A methionine flanked by a pair of glycines on one side marks the binding site on the target, a gamma-glutamylcyclotransferase family protein from Paenisporosarcina. It lies on a strand, with further strands, loops and a helix completing the site. The binder is a nanobody, numbered sequentially along its chain rather than by an antibody scheme. All structures and effects described here are computed, with designs judged at their predicted interface, and none is measured.

Target: MNLFVYGTLLRGESNHHVMDGATLLYTGGMLQAKMYDTGKGYPAIELSMGSTIVGDIYEIPDHMWLNLDDLEGYTGNPTTDLYSREFVKVQTLDGLVEAVVYTVCDESMKLYEIPSGDWTNYRQSK

Starting nanobody: QVQLQESGGGLVQPGGSLRLSCAASGRIIGILFSSWFRQAPGKEREFVATATGDGSNTFYADSVQGRFTVSRDNAKNTVYLQMNSLKPEDTAVYYCAIYVYVTDDNLRLYWGQGTQVTVSS

Structure prediction before any mutation:
Amino acid sequence: MNLFVYGTLLRGESNHHVMDGATLLYTGGMLQAKMYDTGKGYPAIELSMGSTIVGDIYEIPDHMWLNLDDLEGYTGNPTTDLYSREFVKVQTLDGLVEAVVYTVCDESMKLYEIPSGDWTNYRQSK
Amino acid sequence: QVQLQESGGGLVQPGGSLRLSCAASGRIIGILFSSWFRQAPGKEREFVATATGDGSNTFYADSVQGRFTVSRDNAKNTVYLQMNSLKPEDTAVYYCAIYVYVTDDNLRLYWGQGTQVTVSS
Repeated sequence: MNLFVYGTLLRGESNHHVMDGATLLYTGGMLQAKMYDTGKGYPAIELSMGSTIVGDIYEIPDHMWLNLDDLEGYTGNPTTDLYSREFVKVQTLDGLVEAVVYTVCDESMKLYEIPSGDWTNYRQSK
Repeated sequence: QVQLQESGGGLVQPGGSLRLSCAASGRIIGILFSSWFRQAPGKEREFVATATGDGSNTFYADSVQGRFTVSRDNAKNTVYLQMNSLKPEDTAVYYCAIYVYVTDDNLRLYWGQGTQVTVSS
């Protein structure tokens, strides 16, 4: 199952080591979404037709999903979860690719919009 | 550090044409995607068109299909939006968004500052 990553799991970001054992399929996928700075050192997104974000796509072995869900604060309980899981189609060089993405669940995480949709560039410019 | 220069906007009558340009300058190895968005006053920004880096795949919003065409000049690192059969509802600030390689493995997404297109009878 594929994962679209846009934040701290990206190459060169603080949690990238969690991706050890996954296969990088695409560097540079585009998803229509708004990106927010959570104020806690990581971003969150909300799917939206009027904005675009950038990230990478990995193929995730079944055994890694528990660790990813734990990192993202996803249990399947929307009253306590930080992020939700959603199925999306990501634009790539080879067309649309199906992936899972972690989207905002806790509305308090939508602190400040990142208009560029590029977490690494935003973080490096701070 | 990449900069985008948009140009080609202006005032045009309904049925007219404009060609927008988005020139990328700075240290660039190549363009992966190019997209155009637009925002009318008081409305949310909306998608217009996108093309992949080699131009082999293009996608258009329904409202512009058949009237707008994306193209590129790789020698100039410039992306174009040809807008034909313009209508008053095409009036907006148009933004380019370009996903570029700044090194072999370093991809960045840059936005232009926008160019005004006004279609007025």

Each mutant is compared with the template, the best design up to that point. Changes are always in the binder, and the residues they contact belong to the target.

The first mutant changes leucine 32 to isoleucine and tyrosine 110 to phenylalanine. Leu32, in CDR1, rests on the target's Gly28 and Leu93, while Tyr110, in CDR3, only grazes Asn121. The mutant scores below the template. No reliable binding pose emerges, so the altered branching at 32 and the lost hydroxyl at 110 cannot be told apart as causes.

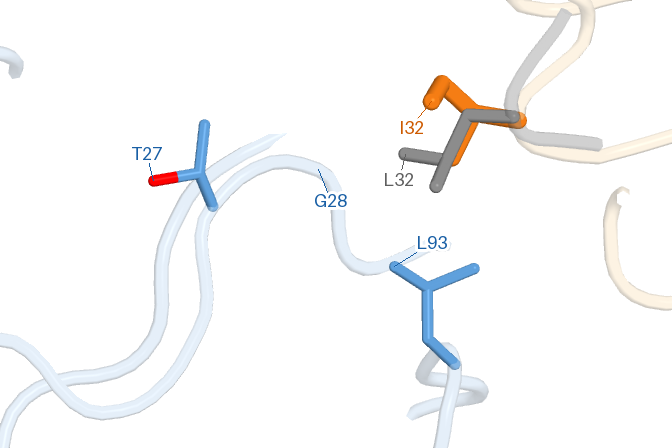
Leucine 32 to isoleucine near Thr27, Gly28 and Leu93, with the old side chain gray, the new one orange and target residues blue. Each close-up shows one of several predicted models, with close polar atoms joined by dashes; the text goes by what most predictions agree on, which may be fewer bonds.

Arginine 108 to asparagine alters a CDR3 residue that lies against Thr120 and Asn121 of the target's helix and hydrogen-bonds to Gln124. The predicted effect is strongly negative, and the complex cannot be placed with confidence. Asparagine is probably too short to cover the helix as arginine does.

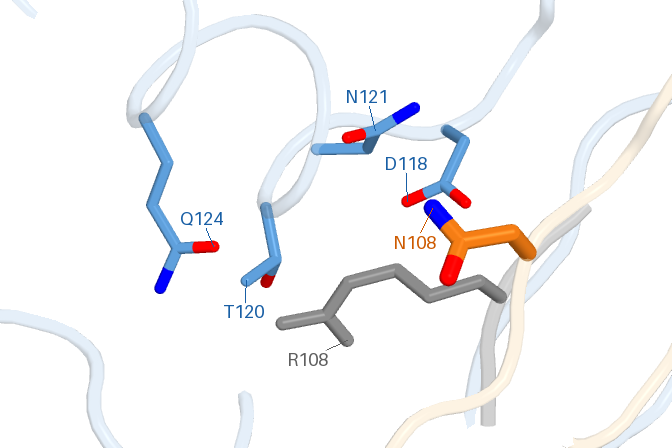
Arginine 108 to asparagine, with the target's Asp118, Thr120, Asn121 and Gln124.

Phenylalanine 33 to glutamine is paired with phenylalanine 59 to serine. Phe33, in CDR1, packs against Met30, Gln91 and Thr92, and Phe59, in CDR2, brushes Gln91. This mutant is predicted to bind much more weakly, and its pose is uncertain. Losing nonpolar cover over Met30 is a plausible cause, although the change at 59 may contribute.

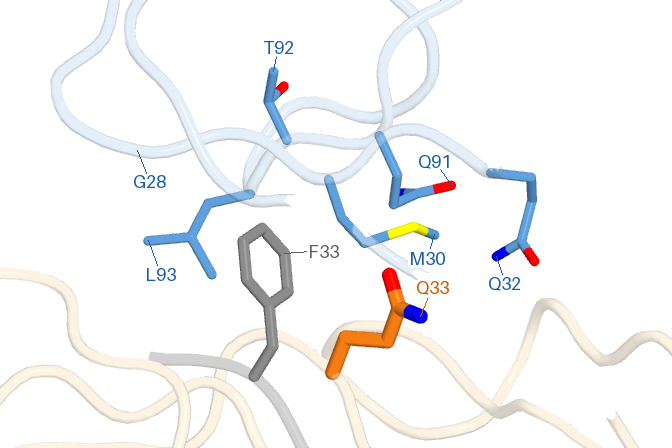
Phenylalanine 33 to glutamine among target residues including Met30, Gln91 and Thr92.

Threonine 52 to serine removes a methyl group from a CDR2 residue in light contact with Gln91, Thr92 and Leu93. The mutant scores about level with the template, which is retained. Ser52 grazes only Leu93, and the binder's Tyr99 loses contact with Gly28. The methyl group appears to add little.

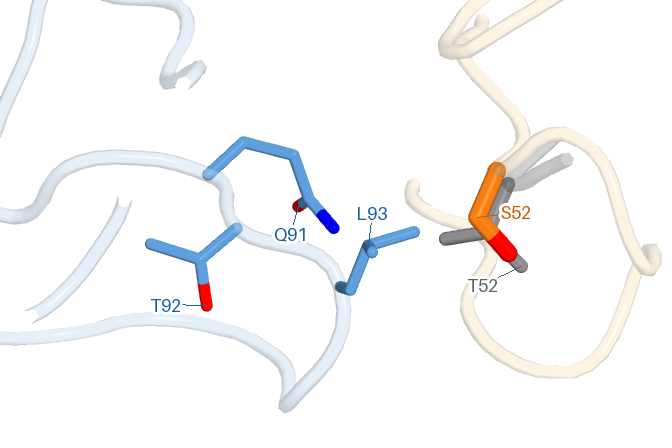
Threonine 52 to serine beside the target's Gln91, Thr92 and Leu93.

Arginine 108 to phenylalanine and leucine 109 to glutamine are made together. Arg108 contacts the helix, while Leu109 packs on Val54 and Asp118 and forms a backbone hydrogen bond to the latter. The predicted effect is negative. With no dependable pose, any explanation is tentative, but a polar amide may be a poor partner for Val54.

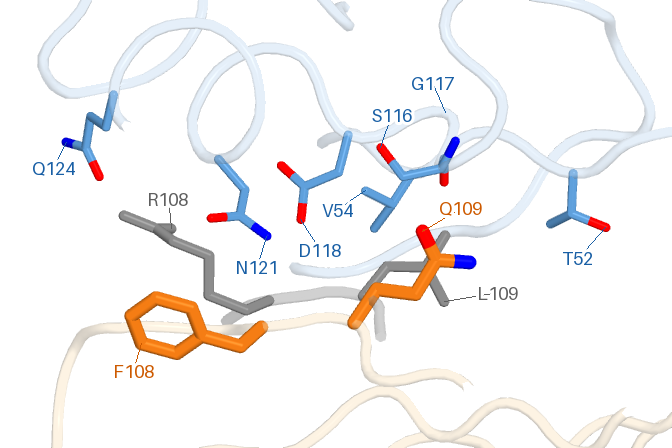
Arginine 108 to phenylalanine and leucine 109 to glutamine, with target residues including Val54, Asp118, Asn121 and Gln124.

Leucine 32 to histidine is combined with serine 35 to leucine. Leu32 sits on Gly28 and Leu93, and Ser35, also in CDR1, just reaches Met30. The pair scores far below the template and yields no trustworthy pose. Either the polar ring at 32 or the extra bulk at 35 could be responsible.

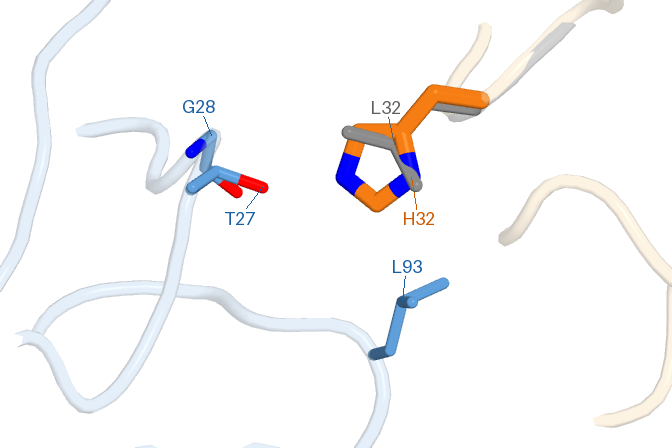
Leucine 32 to histidine near Thr27, Gly28 and Leu93, with the mutant laid onto the template's pose.

Serine 35 to leucine is then made alone, enlarging the residue that skims Met30. Binding is predicted to be much weaker, again without a settled pose. There is probably too little room for leucine beside the methionine. This change could account for the preceding result, leaving the effect of His32 unknown.

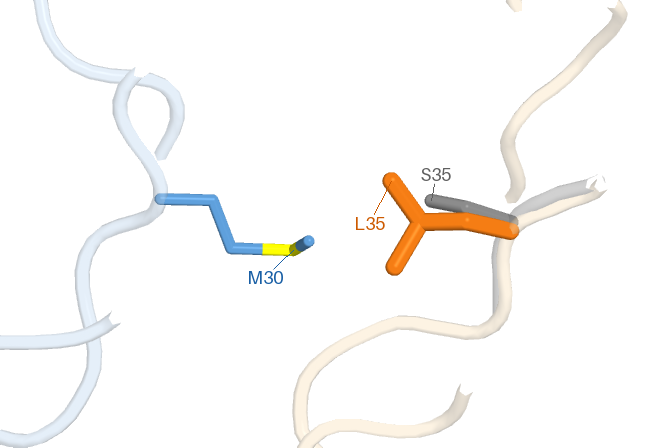
Serine 35 to leucine beside the target's Met30, with the mutant laid onto the template's pose.

Leucine 107 to valine shortens a CDR3 residue resting on Thr27, and arginine 108 to glutamate reverses the charge facing the helix. The mutant scores far below the template, and its placement is unreliable. Valine may fall short of Thr27, and glutamate may be repelled by the nearby Asp118, but the two effects are not separated.

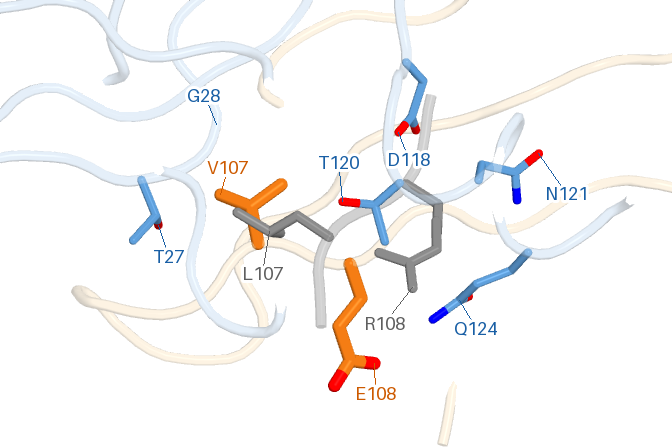
Leucine 107 to valine and arginine 108 to glutamate, with target residues including Thr27, Asp118, Asn121 and Gln124.

Aspartate 105 to threonine and tyrosine 110 to histidine affect CDR3 residues in marginal contact with Arg11 and Asn121, respectively. The predicted effect is negative, and no firm pose is found. Such faint contacts explain little, though removing a negative charge near Arg11 may matter.

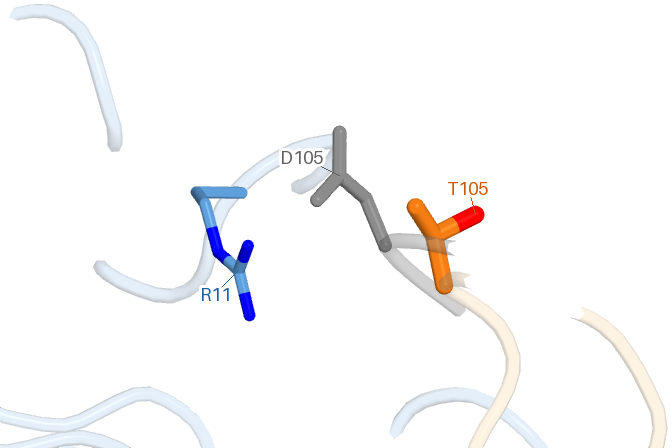
Aspartate 105 to threonine near the target's Arg11.

Phenylalanine 33 to leucine comes with tyrosine 101 to arginine. Phe33 covers Met30, Gln91 and Thr92, whereas Tyr101, in CDR3, makes no consistent target contact. The mutant is predicted to bind much more tightly and becomes the template, carrying both changes forward. Leu33 keeps the old partners and adds Gly29, while Arg101 also lacks a steady partner. Elsewhere in the binder, Ser35 now packs on Met30, Asn57 on Gly95 and Trp111 on Ser51, although Arg108 loses its contact with Thr120 and its hydrogen bond to Gln124. A smaller nonpolar side chain at 33 may let the surfaces settle closer, but neither change is tested alone.

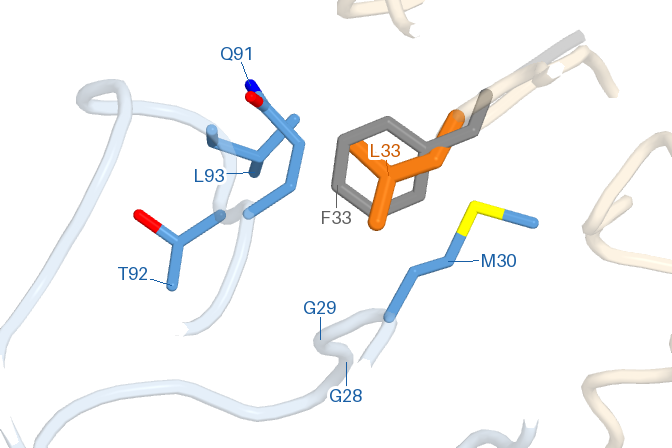
Phenylalanine 33 to leucine against target residues including Gly29, Met30, Gln91 and Thr92.

Tyrosine 99 to isoleucine replaces a CDR3 ring that, in this template, lies on Gly28 and Val54. The mutant scores above the template and replaces it. Ile99 keeps both contacts and adds Met30. The binder's Leu107 regains Thr27, and Leu109 picks up Ile53 and Gly117, while Phe47 and Phe59 lose packing on Met49 and Leu96, respectively. A compact, branched side chain likely fits this nonpolar strand surface better than tyrosine does.

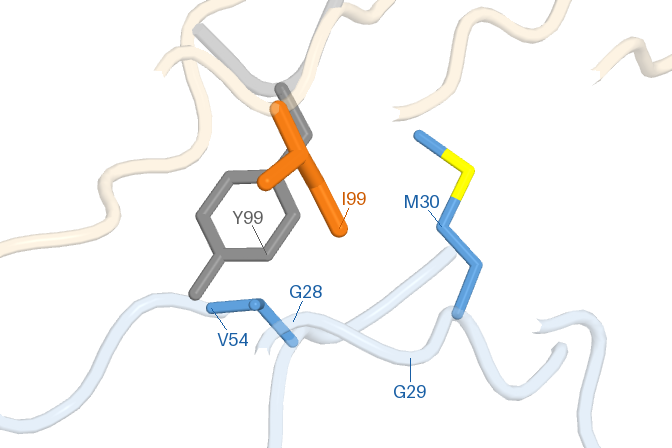
Tyrosine 99 to isoleucine over the target's Gly28, Gly29, Met30 and Val54.

Leucine 32 to tyrosine enlarges a residue that now packs only on Leu93. Predicted binding is essentially unchanged, and the template keeps its leucine. Tyr32 contacts Thr27, Gly28 and Leu93 and hydrogen-bonds to the Thr27 backbone. The position evidently has room for a ring, but the extra contacts bring no clear gain.

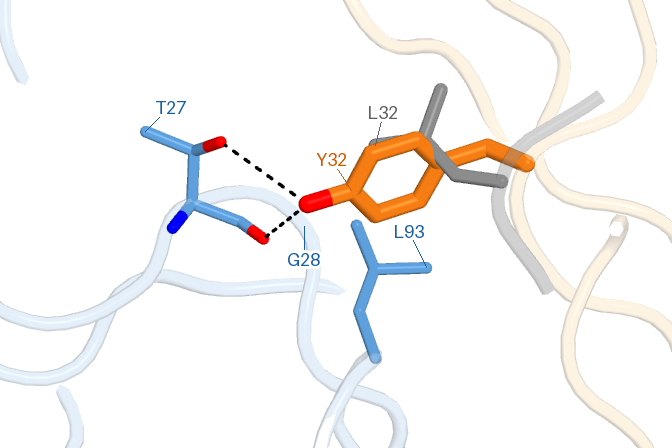
Leucine 32 to tyrosine, with the target's Thr27, Gly28 and Leu93.

Serine 35 to arginine puts a long, charged side chain where serine now packs on Met30. The predicted effect is strongly negative, with no convincing pose. Since nonpolar leucine fares similarly, size is the likeliest shared problem.

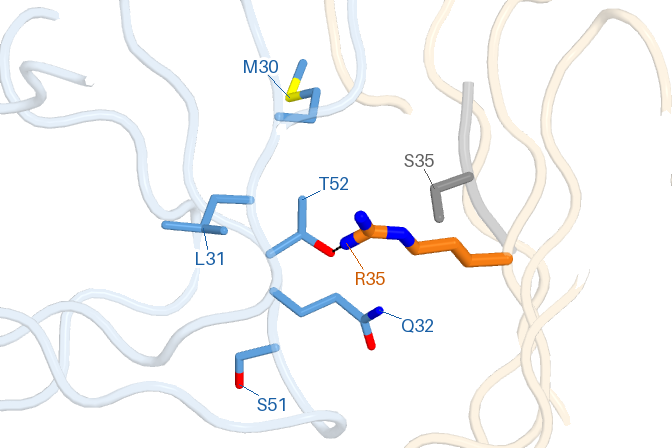
Serine 35 to arginine among target residues including Met30, Gln32, Ser51 and Thr52.

Isoleucine 99 to proline is paired with leucine 109 to methionine. Ile99 spans Gly28, Met30 and Val54, and Leu109 packs on the target's Thr52, Ile53, Val54 and Gly117, with its backbone bonded to Asp118. The mutant scores far below the template. Pro99 retains only Met30, whereas Met109 keeps the backbone bond and most of the packing, and adds Met30 and Asp118. The binder's Leu32, Leu107 and Trp111 lose Leu93, Thr27 and Ser51, respectively. New salt bridges from Glu44 to Lys34 and from Arg101 to Asp56, plus a hydrogen bond from Arg101 to Thr27, do not compensate. Proline may distort the base of CDR3, though its effect is not isolated.

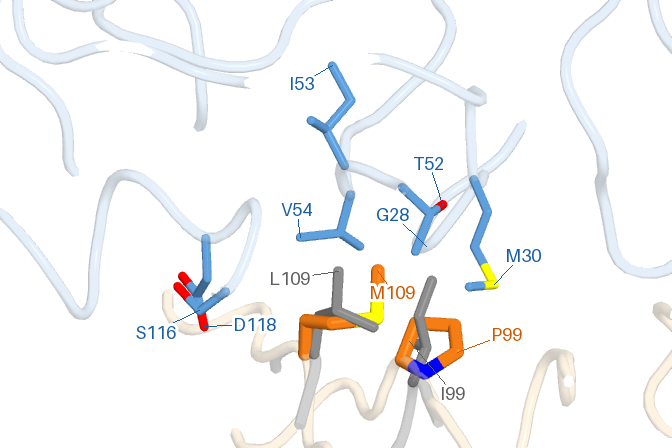
Isoleucine 99 to proline and leucine 109 to methionine, with target residues including Gly28, Met30, Val54 and Asp118.

Phenylalanine 59 to leucine accompanies arginine 108 to phenylalanine. In this template Phe59 has no steady partner, and Arg108 lies on Thr120 and Asn121. The predicted effect is about neutral, and neither change is kept. Leu59 reaches Leu96 and Phe108 packs on Asn121, while the binder's Arg45 and Leu109 gain packing on Gly50 and Asp118, respectively. Bulk may therefore matter more than positive charge at 108. This also casts suspicion on Gln109 in the earlier pairing, although the templates differ.

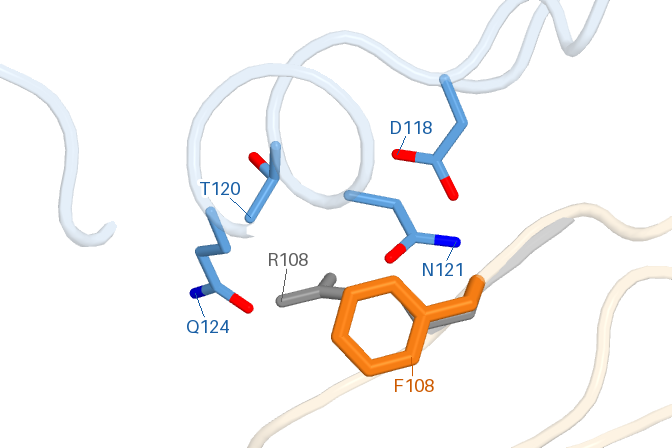
Arginine 108 to phenylalanine, with the target's Asp118, Thr120, Asn121 and Gln124.

The best design carries phenylalanine 33 to leucine, tyrosine 101 to arginine and tyrosine 99 to isoleucine. It scores far above the starting nanobody, and its interface is predicted with confidence.

Final nanobody: QVQLQESGGGLVQPGGSLRLSCAASGRIIGILLSSWFRQAPGKEREFVATATGDGSNTFYADSVQGRFTVSRDNAKNTVYLQMNSLKPEDTAVYYCAIIVRVTDDNLRLYWGQGTQVTVSS

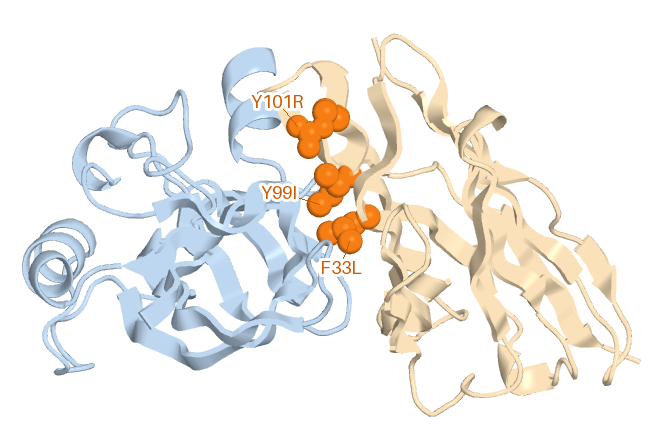
The final complex, with the target pale blue, the binder pale orange and the side chains that differ from the start as orange spheres.

Against this target, the predictions favor medium-sized nonpolar side chains on the strand surface around Met30 and Val54: leucine at binder position 33 (tested only alongside Arg101), isoleucine at 99 and leucine at 109. Position 35 is best kept as small as serine. Position 108 appears to need a large side chain against the helix, and 32 accepts leucine or tyrosine. The best design also keeps Leu107 on Thr27, a salt bridge from Asp105 to Arg11, and framework contacts from Phe37, Arg45, Phe47 and Trp111, which are never varied. The clearest things to avoid are bulk at 35 and asparagine at 108. On the weaker evidence of paired changes, the predictions also disfavor glutamine at 33 or 109, glutamate at 108 and proline at 99.